Designing a minibinder against 7,8-dihydroneopterin aldolase

A protein surface that mixes greasy side chains with charged groups and exposed loop backbone poses a chemical problem: a binder must cover the nonpolar parts without stranding polar groups away from water or a partner. Here that surface belongs to 7,8-dihydroneopterin aldolase from Commensalibacter, and the binder is a helical protein of 94 residues.

Target sequence: MNFSLVWSGHYDIPLRRIFIRDLILMARIGVYDFEQENTQRIQLNISIGIPEEKGVGPDILSRTVSYADIVDDVKDTVLQTHFHLVETLAETLADRILKDKRIQVVRVMIEKLDIIPETAGVGVEIERWNR

Starting binder: SEEEEEREFREYRAAMERFEREPGRESTRLFLAAAEAEAAGDHARADELFGQGHALIKVEYPEIDRLRFPEDGTDPVEAARRFQRLVRRFRAER

The predicted pose of the binder on its target:
């Protein structure tokens, strides 16, 4: 599970973390025949870092990044594209999320929940910087 | 219900404890062989072995299959959330 988030890079500015935890979706993903013939459950954990502002800012939506919009974009991406590799899905999501230039870093973890019954899930985690 | 979740946890725990005692199951051997074939670049063989392993899991661990894929009309996403709670609880107790 994603119980600690430490960004891999070194930087002088503090970042605020906005996150989506344990989003479960039905997906057609993978290269094996049983994966191509069936949907399977995947779990996504996404964290983004945006510059942290000091003090209490205005209570308005436009000053922040909407996690609800990110969830919608994730759902659309999973629905519209049949990926062979979870790595490709993760990379695609990171690229789409980083189009918002306020976002300095995104970490995407994707787990296949149904592939190996002894595990909670198997998958990939990537971190991408908007540099 | 709380009673149903407790029953499911007992069932999950018993299955995992059985798995830990008997790691030499045929499905496990198939999954290991599939991983070796994948590492060797023989993707067709890996696919066949994975498929065989999954077919055997339904026979070897029907209780796990039922917990993952209940046939009582539960939404699959909700079933996954419930199953993940069992997994988290099991890990926390170890």
């Amino acid at each position: 599970m994603n119980f600690s988030l430490v960004w891999s890079g070194h930087y002088d500015i503090p970042l605020r973390r906005i996150f989506i935890r344990d989003l479960i979706l039905m997906a057609r993903i993978g290269v094996y025949d049983f994966e191509q013939e069936n949907t399977q459950r995947i779990q996504l954990n996404i964290s983004i870092g945006i510059p942290e502002e000091k003090g209490v800012g205005p209570d308005i939506l436009s000053r922040t990044v909407s996690y609800a919009d990110i969830v919608d974009d994730v759902k659309d991406t999973v629905l519209q594209t049949h990926f062979h590799l979870v790595e490709t899905l993760a990379e695609t999501l990171a690229d789409r999320i980083l189009k918002d230039k306020r976002i300095q870093v995104v970490r995407v973890m994707i787990e296949k929940l149904d592939i190996i019954p002894e595990t909670a899930g198997v998958g990939v985690e990537i971190e991408r910087w908007n540099r | 219900s709380e009673e149903e979740e407790e029953r499911e946890f007992r069932e999950y725990r018993a299955a995992m404890e059985r798995f830990e005692r008997e790691p030499g199951r045929e499905s496990t051997r198939l999954f290991l062989a599939a991983a070796e074939a994948e590492a060797a670049g023989d993707h067709a063989r890996a696919d066949e072995l994975f498929g065989q392993g999954h077919a055997l899991i339904k026979v070897e661990y029907p209780e796990i299959d039922r917990l993952r894929f209940p046939e009582d009309g539960t939404d699959p996403v909700e079933a996954a959330r419930r199953f993940q709670r069992l997994v988290r609880r099991f890990r926390a107790e170890r």

All structures here are computed, so every effect on binding is a prediction rather than a measurement. Each mutant is made from, and compared with, the best design so far, called the incumbent. Mutations are always in the binder, and target residues are marked as such.

1. The starting design has no reliable placement on the target, so its contacts are unknown. What do Ala46→Leu, Asp47→Leu and Ile57→Lys, all in helix 3, do? Prediction: They are expected to hurt. The mutant also lacks a reliable placement, leaving no contacts to explain why.

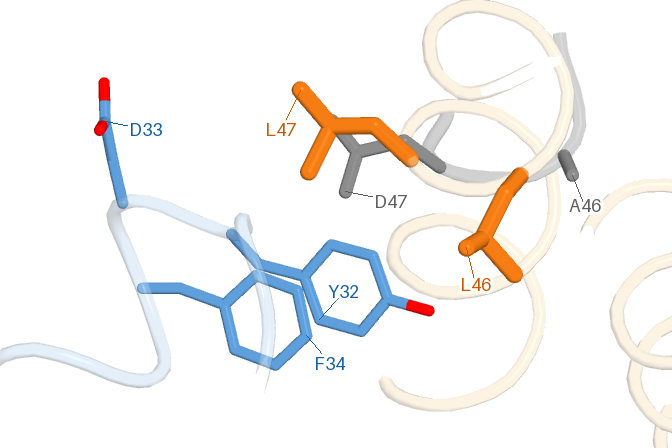
Asp47→Leu and Ala46→Leu, with old side chains in gray, new ones in orange, and target Tyr32, Asp33 and Phe34 in blue. These views use one predicted model apiece and draw its polar contacts as dashes; a bond that most other predictions lack is treated as absent in the text.

2. How does His54→Asn, in the same helix, fare alone? Prediction: It comes out behind. Neither version docks convincingly, so the cause remains open.

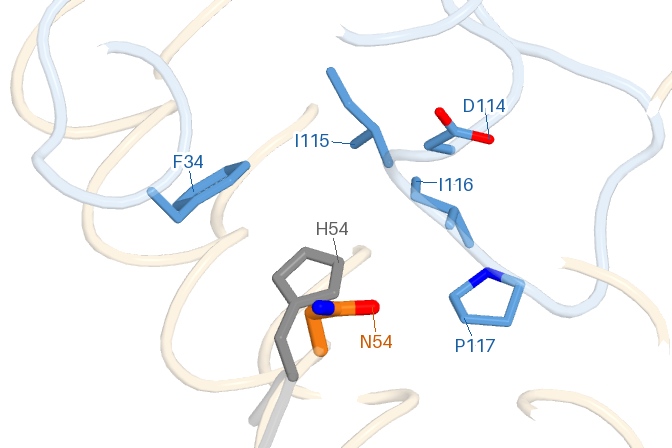
His54→Asn with target Phe34, Ile115 and Pro117.

3. What about Phe50→Ile in helix 3 with Val77→Met in helix 5, where no partners can yet be assigned? Prediction: The pair is a predicted loss. The binding geometry is still uncertain, and the starting design remains the incumbent.

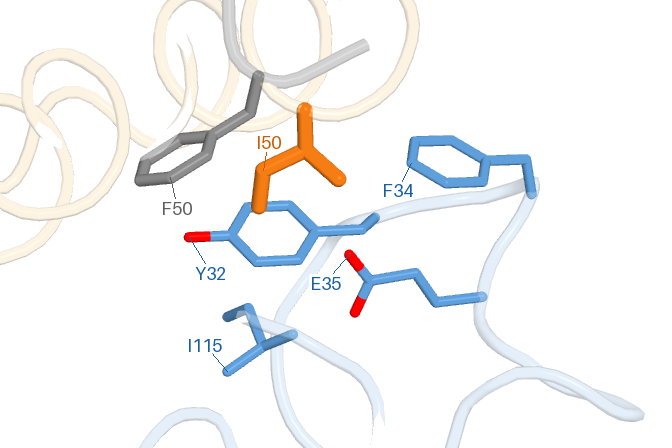
Phe50→Ile with target Tyr32, Phe34 and Ile115.

4. Still without known contacts, what follows from Ser27→Ile in helix 2 and Ile57→Trp in helix 3? Prediction: A large predicted gain makes this the incumbent. The binder now has a defined placement, with Trp57 against target Pro117 and Glu118, and Ile27 grazing that glutamate. The broad indole ring plausibly suits the proline's nonpolar face, though neither mutation is tested alone.

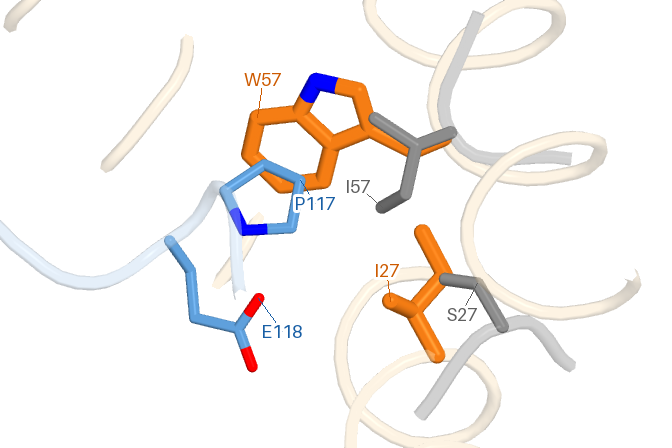
Ile57→Trp and Ser27→Ile with target Pro117 and Glu118.

5. Phe83 in helix 5 makes no lasting contact with the target. What does Phe83→Tyr do? Prediction: It is expected to enhance affinity and is kept. The added hydroxyl hydrogen-bonds to the backbone of target Pro117, a likely source of the benefit. Meanwhile, target Glu118 gains a hydrogen bond from binder Trp57 and loses packing with binder Phe31.

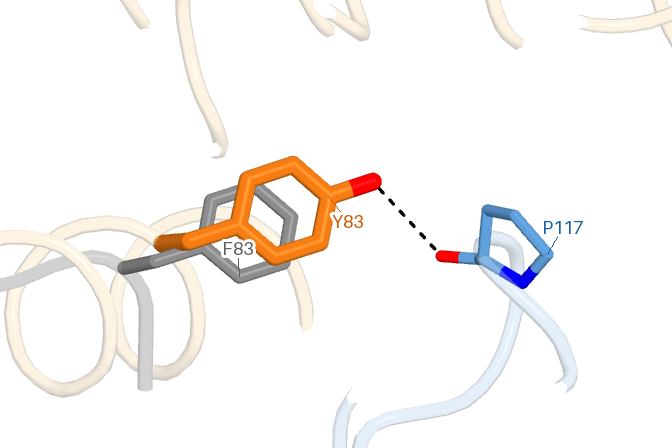
Phe83→Tyr with target Pro117.

6. In helix 3, His43 grazes target Tyr32, while Asp47 lies against target Tyr32 and Asp33, bonding to the latter's backbone. Val87 in helix 5 touches target Ala120. How do His43→Tyr, Asp47→Ser and Val87→Arg fare? Prediction: They come out ahead and are carried forward. Tyr43 and Ser47 both rest on target Tyr32, Arg87 keeps the alanine contact, and binder Thr28 replaces Trp57 in bonding to target Glu118. Removing a negative charge beside target Asp33 may contribute, as may fuller aromatic packing, but the effects cannot be separated.

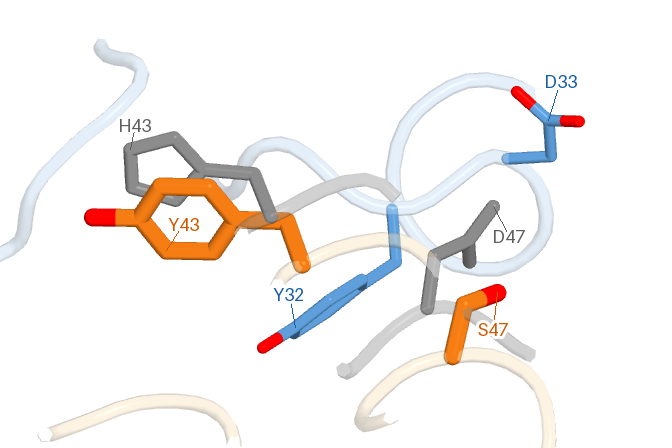
Asp47→Ser and His43→Tyr with target Tyr32 and Asp33.

7. His54 now touches target Phe34 and hydrogen-bonds to the backbone of target Ile115. What does His54→Asn do in this setting? Prediction: It is expected to reduce affinity. Asn54 meets target Pro117 but loses both earlier contacts, suggesting that histidine's combination of ring and polar nitrogen fits better.

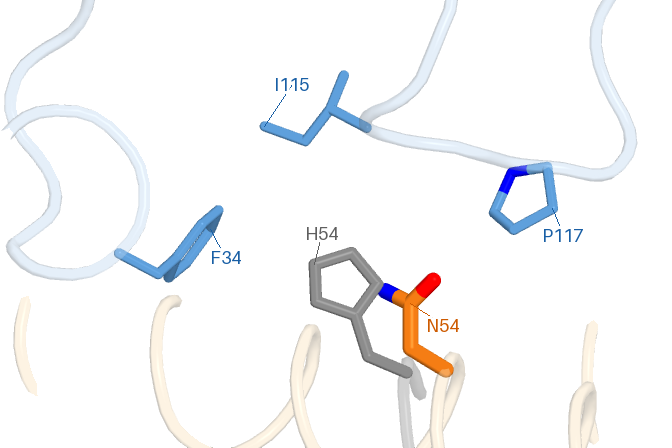
His54→Asn with target Phe34, Ile115 and Pro117.

8. Phe31 in helix 2 covers target Ile116 and Pro117. Arg68 in helix 4 contacts target Arg41, Asp114 and Pro117, and Ala80 in helix 5 meets target Ile24 and Arg41. What comes of Phe31→His, Arg68→Lys and Ala80→Leu? Prediction: The predicted loss is large, and the binder no longer docks reliably. Poorer nonpolar cover at 31, or loss of arginine's hydrogen bond to the target Asp114 backbone, could be responsible.

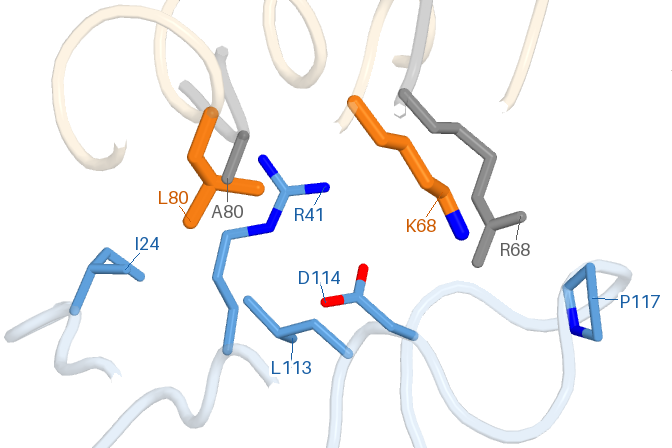
Arg68→Lys and Ala80→Leu with target Ile24, Arg41, Asp114 and Pro117.

9. Glu38 in helix 2 touches and hydrogen-bonds to target Tyr32, while His54 bridges target Phe34 and Ile115. What is the effect of Glu38→Ile with His54→Gln? Prediction: They are expected to hurt greatly. Ile38 retains only the packing, and Gln54 only the backbone bond. Binder Thr28, Tyr43 and Arg81 also lose contacts. Each original residue may be valuable for doing two jobs at once.

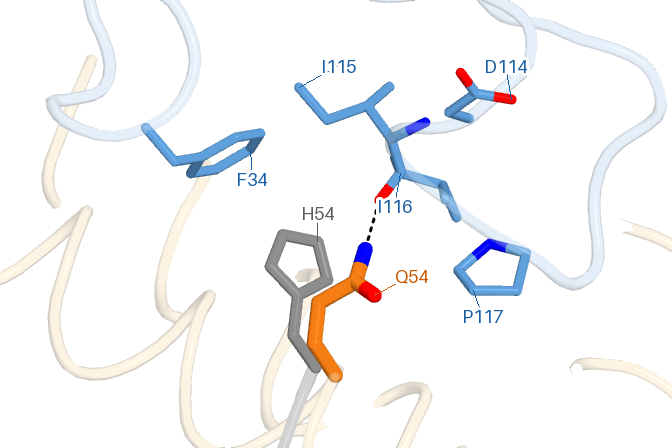
His54→Gln with target Phe34, Ile115 and Pro117.

10. Arg25 in helix 2 has no regular target partner, Trp57 lies on target Pro117 and Glu118, and Arg87 on target Ala120. How do Arg25→Asp, Trp57→Phe and Arg87→Val compare? Prediction: They come out behind. The mutated positions keep their partners. Elsewhere, binder Thr28 and Arg81 lose hydrogen bonds, while binder Gln84 gains one and Arg88 forms a salt bridge with target Asp22. This exchange offers no clear explanation.

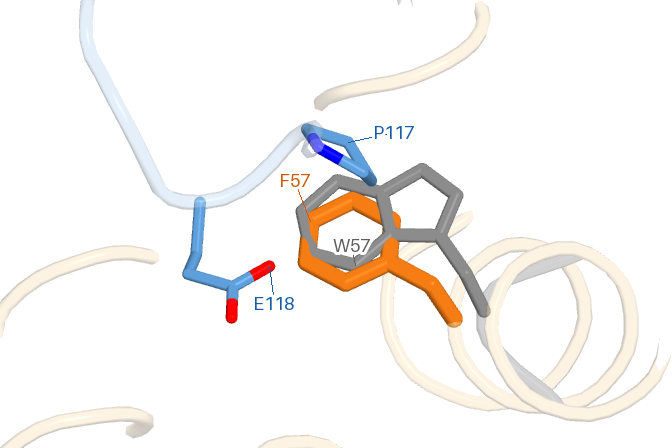
Trp57→Phe with target Pro117 and Glu118.

11. Phe69, in a binder loop, leans on target Arg41 and Asp114, and Ala80 on target Ile24 and Arg41. What happens with Phe69→Asn and Ala80→Leu? Prediction: Expected affinity is about unchanged, and the incumbent stays. Asn69 hydrogen-bonds to target Arg41, Leu80 touches target Arg41 and Leu113, and binder Arg68 shifts into a salt bridge with target Asp114. The new contacts seem to offset those given up.

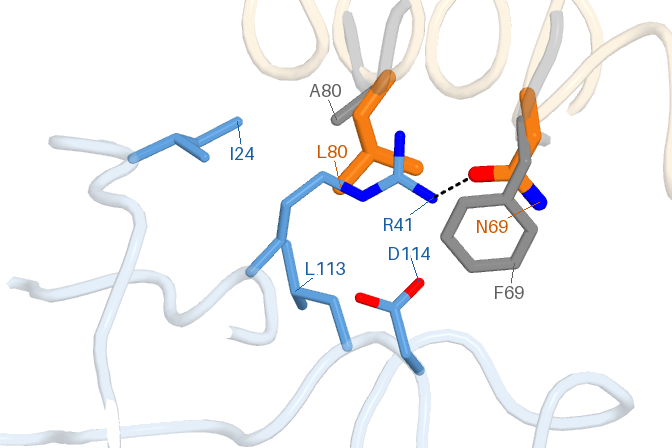
Ala80→Leu and Phe69→Asn with target Ile24, Arg41, Leu113 and Asp114.

12. Ile27 brushes target Glu118, and His54 still spans target Phe34 and Ile115. What do Ile27→Gln and His54→Asn do together? Prediction: They are expected to reduce affinity. Gln27 remains a marginal contact. Asn54 keeps the backbone bond this time and touches target Pro117, but both it and binder Phe50 are out of contact with target Phe34. The hydrogen bond alone appears insufficient.

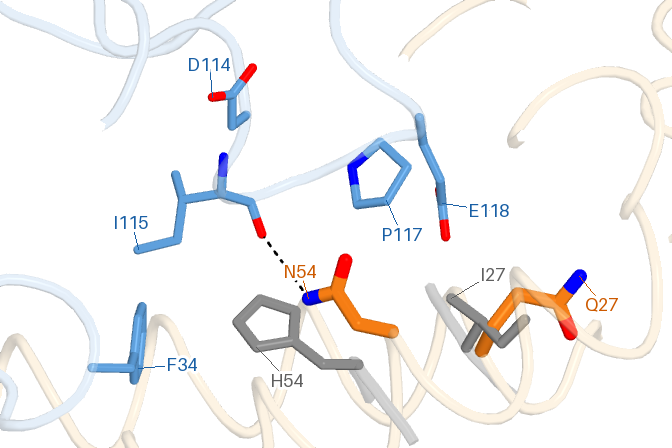
His54→Asn and Ile27→Gln with target Phe34, Ile115, Pro117 and Glu118.

13. Ser47 touches target Tyr32, and Phe69 target Arg41 and Asp114. Pro76 in helix 5 sits against target Met26, its backbone bonded to target Arg41. What results from Ser47→Met, Phe69→Glu and Pro76→Trp? Prediction: The mutant falls far behind, with no dependable placement. Tryptophan may be too bulky for the proline's spot, and glutamate may repel target Asp114, but neither cause is isolated.

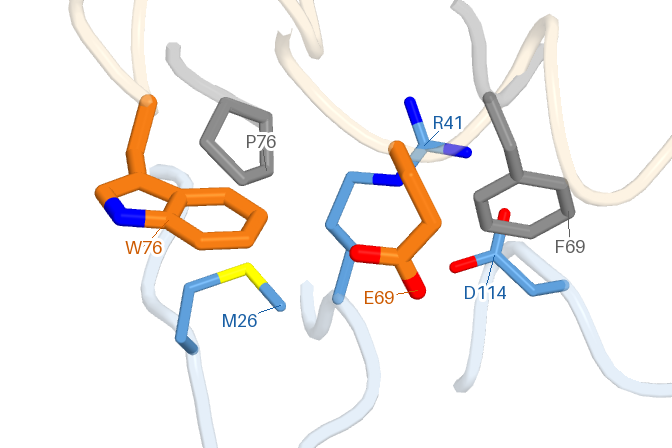
Pro76→Trp and Phe69→Glu with target Met26, Arg41 and Asp114.

14. Phe19 in helix 1 rests against target Glu118, while loop residue Pro23 and Asp65 in helix 4 have no persistent target contacts. How do Phe19→Tyr, Pro23→Gln and Asp65→Glu fare? Prediction: They are expected to help, and all join the incumbent. Tyr19 adds a hydrogen bond to target Glu118, which now packs with binder Ile27 instead of Trp57. Gln23 and Glu65 gain no partners, so the hydroxyl is a plausible, unproven cause.

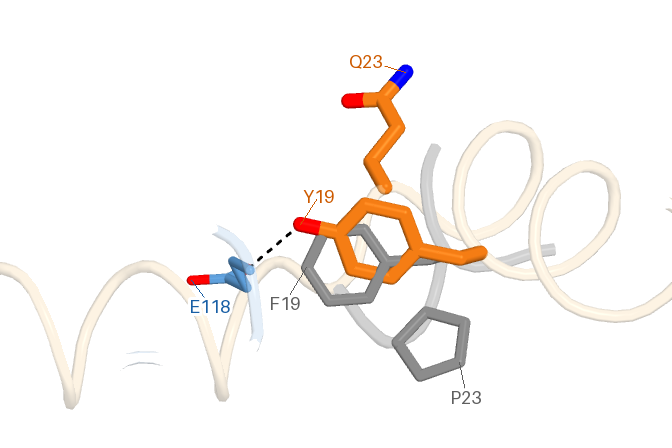
Phe19→Tyr and Pro23→Gln with target Glu118.

15. Tyr19 bonds to target Glu118, Trp57 covers target Pro117, and Ala79 in helix 5 skims target Arg41. What about Tyr19→Phe, Trp57→Val and Ala79→Gly? Prediction: This is a predicted loss. Phe19 cannot make the hydrogen bond and Val57 scarcely reaches the proline, either of which could matter. Gly79 keeps its faint contact but may loosen the helix.

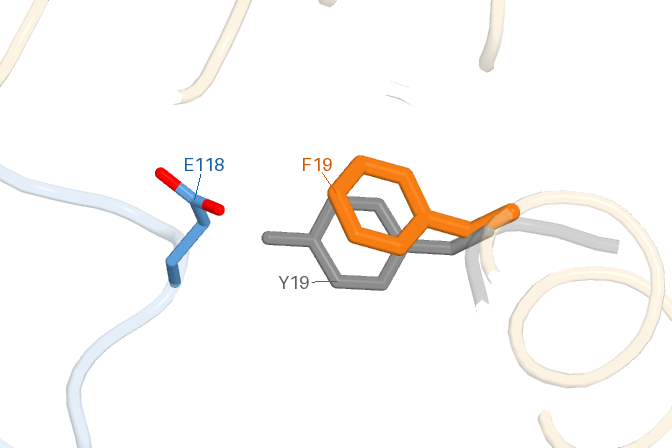
Tyr19→Phe with target Glu118.

16. Binder Tyr19, Ser47 and Arg87 contact target Glu118, Tyr32 and Ala120, respectively. Where do Tyr19→Phe, Ser47→Ala and Arg87→Ala leave the design? Prediction: It comes out behind. Phe19 and Ala47 preserve their packing, but Ala87 hardly reaches its partner. The hydrogen bond from position 19 is again missing, which supports a role for the hydroxyl without isolating it.

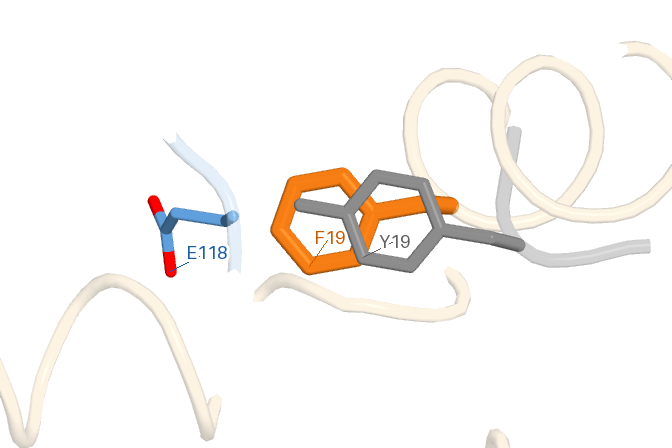
Tyr19→Phe with target Glu118.

17. Arg91 in helix 5 has no consistent contact with the target. Does Arg91→Val change anything? Prediction: It is expected to hurt. Val91 has no partner either, so contacts do not explain the result. Valine's lower tendency to form helices is one possibility.

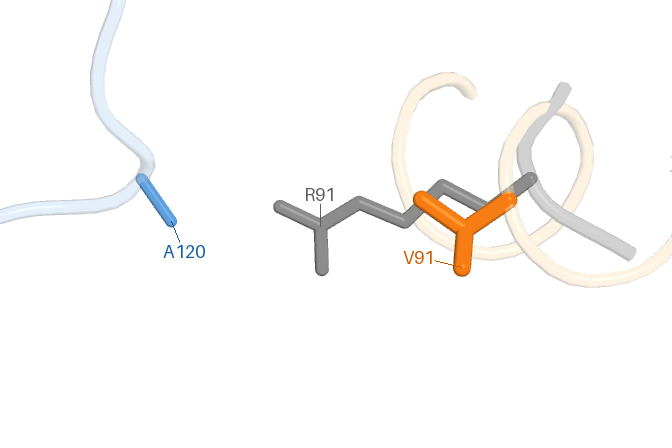
Arg91→Val with target Ala120.

The best design overall is mutant 14, which also inherits the mutations of mutants 4, 5 and 6. It comes out far ahead of the start in the prediction, with a confidently modelled interface.

Final binder: SEEEEEREFREYRAAMERYEREQGREITRLFLAAAEAEAAGDYARASELFGQGHALWKVEYPEIERLRFPEDGTDPVEAARRYQRLRRRFRAER

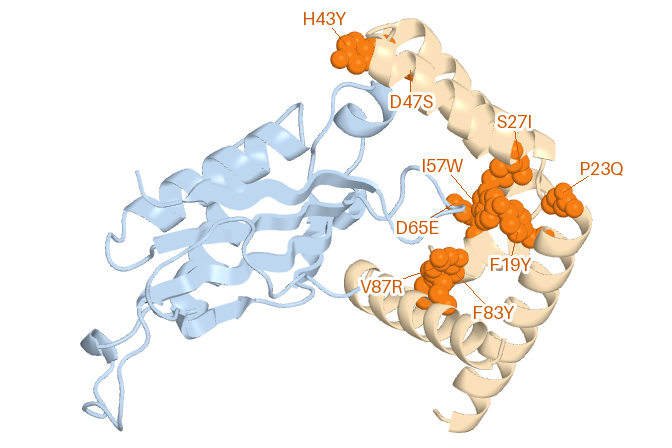
The final complex, with the target in pale blue, the binder in pale orange, and side chains that differ from the start as orange spheres.

Along the target loop from Ile115 to Glu118, the predictions favor aromatic cover combined with hydrogen bonds. Binder Phe31, Phe50 and Trp57 cover the isoleucines and proline, while Tyr19 and Thr28 offer hydroxyls to the glutamate and Ile27 packs beside it. Binder His54 links this loop's backbone to target Phe34. Tyrosine is also favored at binder position 83, although its hydrogen bond is not among the final contacts.

Around target Tyr32, the favored arrangement is a hydrogen bond from binder Glu38, rings at 43 and 50, and small, uncharged residues at 46 and 47. On the target's strands, binder Pro76, Val77 and Ala80 supply compact nonpolar packing, supported by Arg68, Phe69, Arg81 and Gln84, while Arg87 reaches target Ala120. There is some latitude here, since binder Asn69 and Leu80 are tolerated together.

The predictions argue against an amide in place of binder His54 or a valine in place of Arg91. With less certainty, because the mutations come in groups, they also disfavor removing the hydrogen-bonding groups at 19 and 38, shrinking Trp57, making Phe31 polar, or combining bulk at 76 with an acid at 69.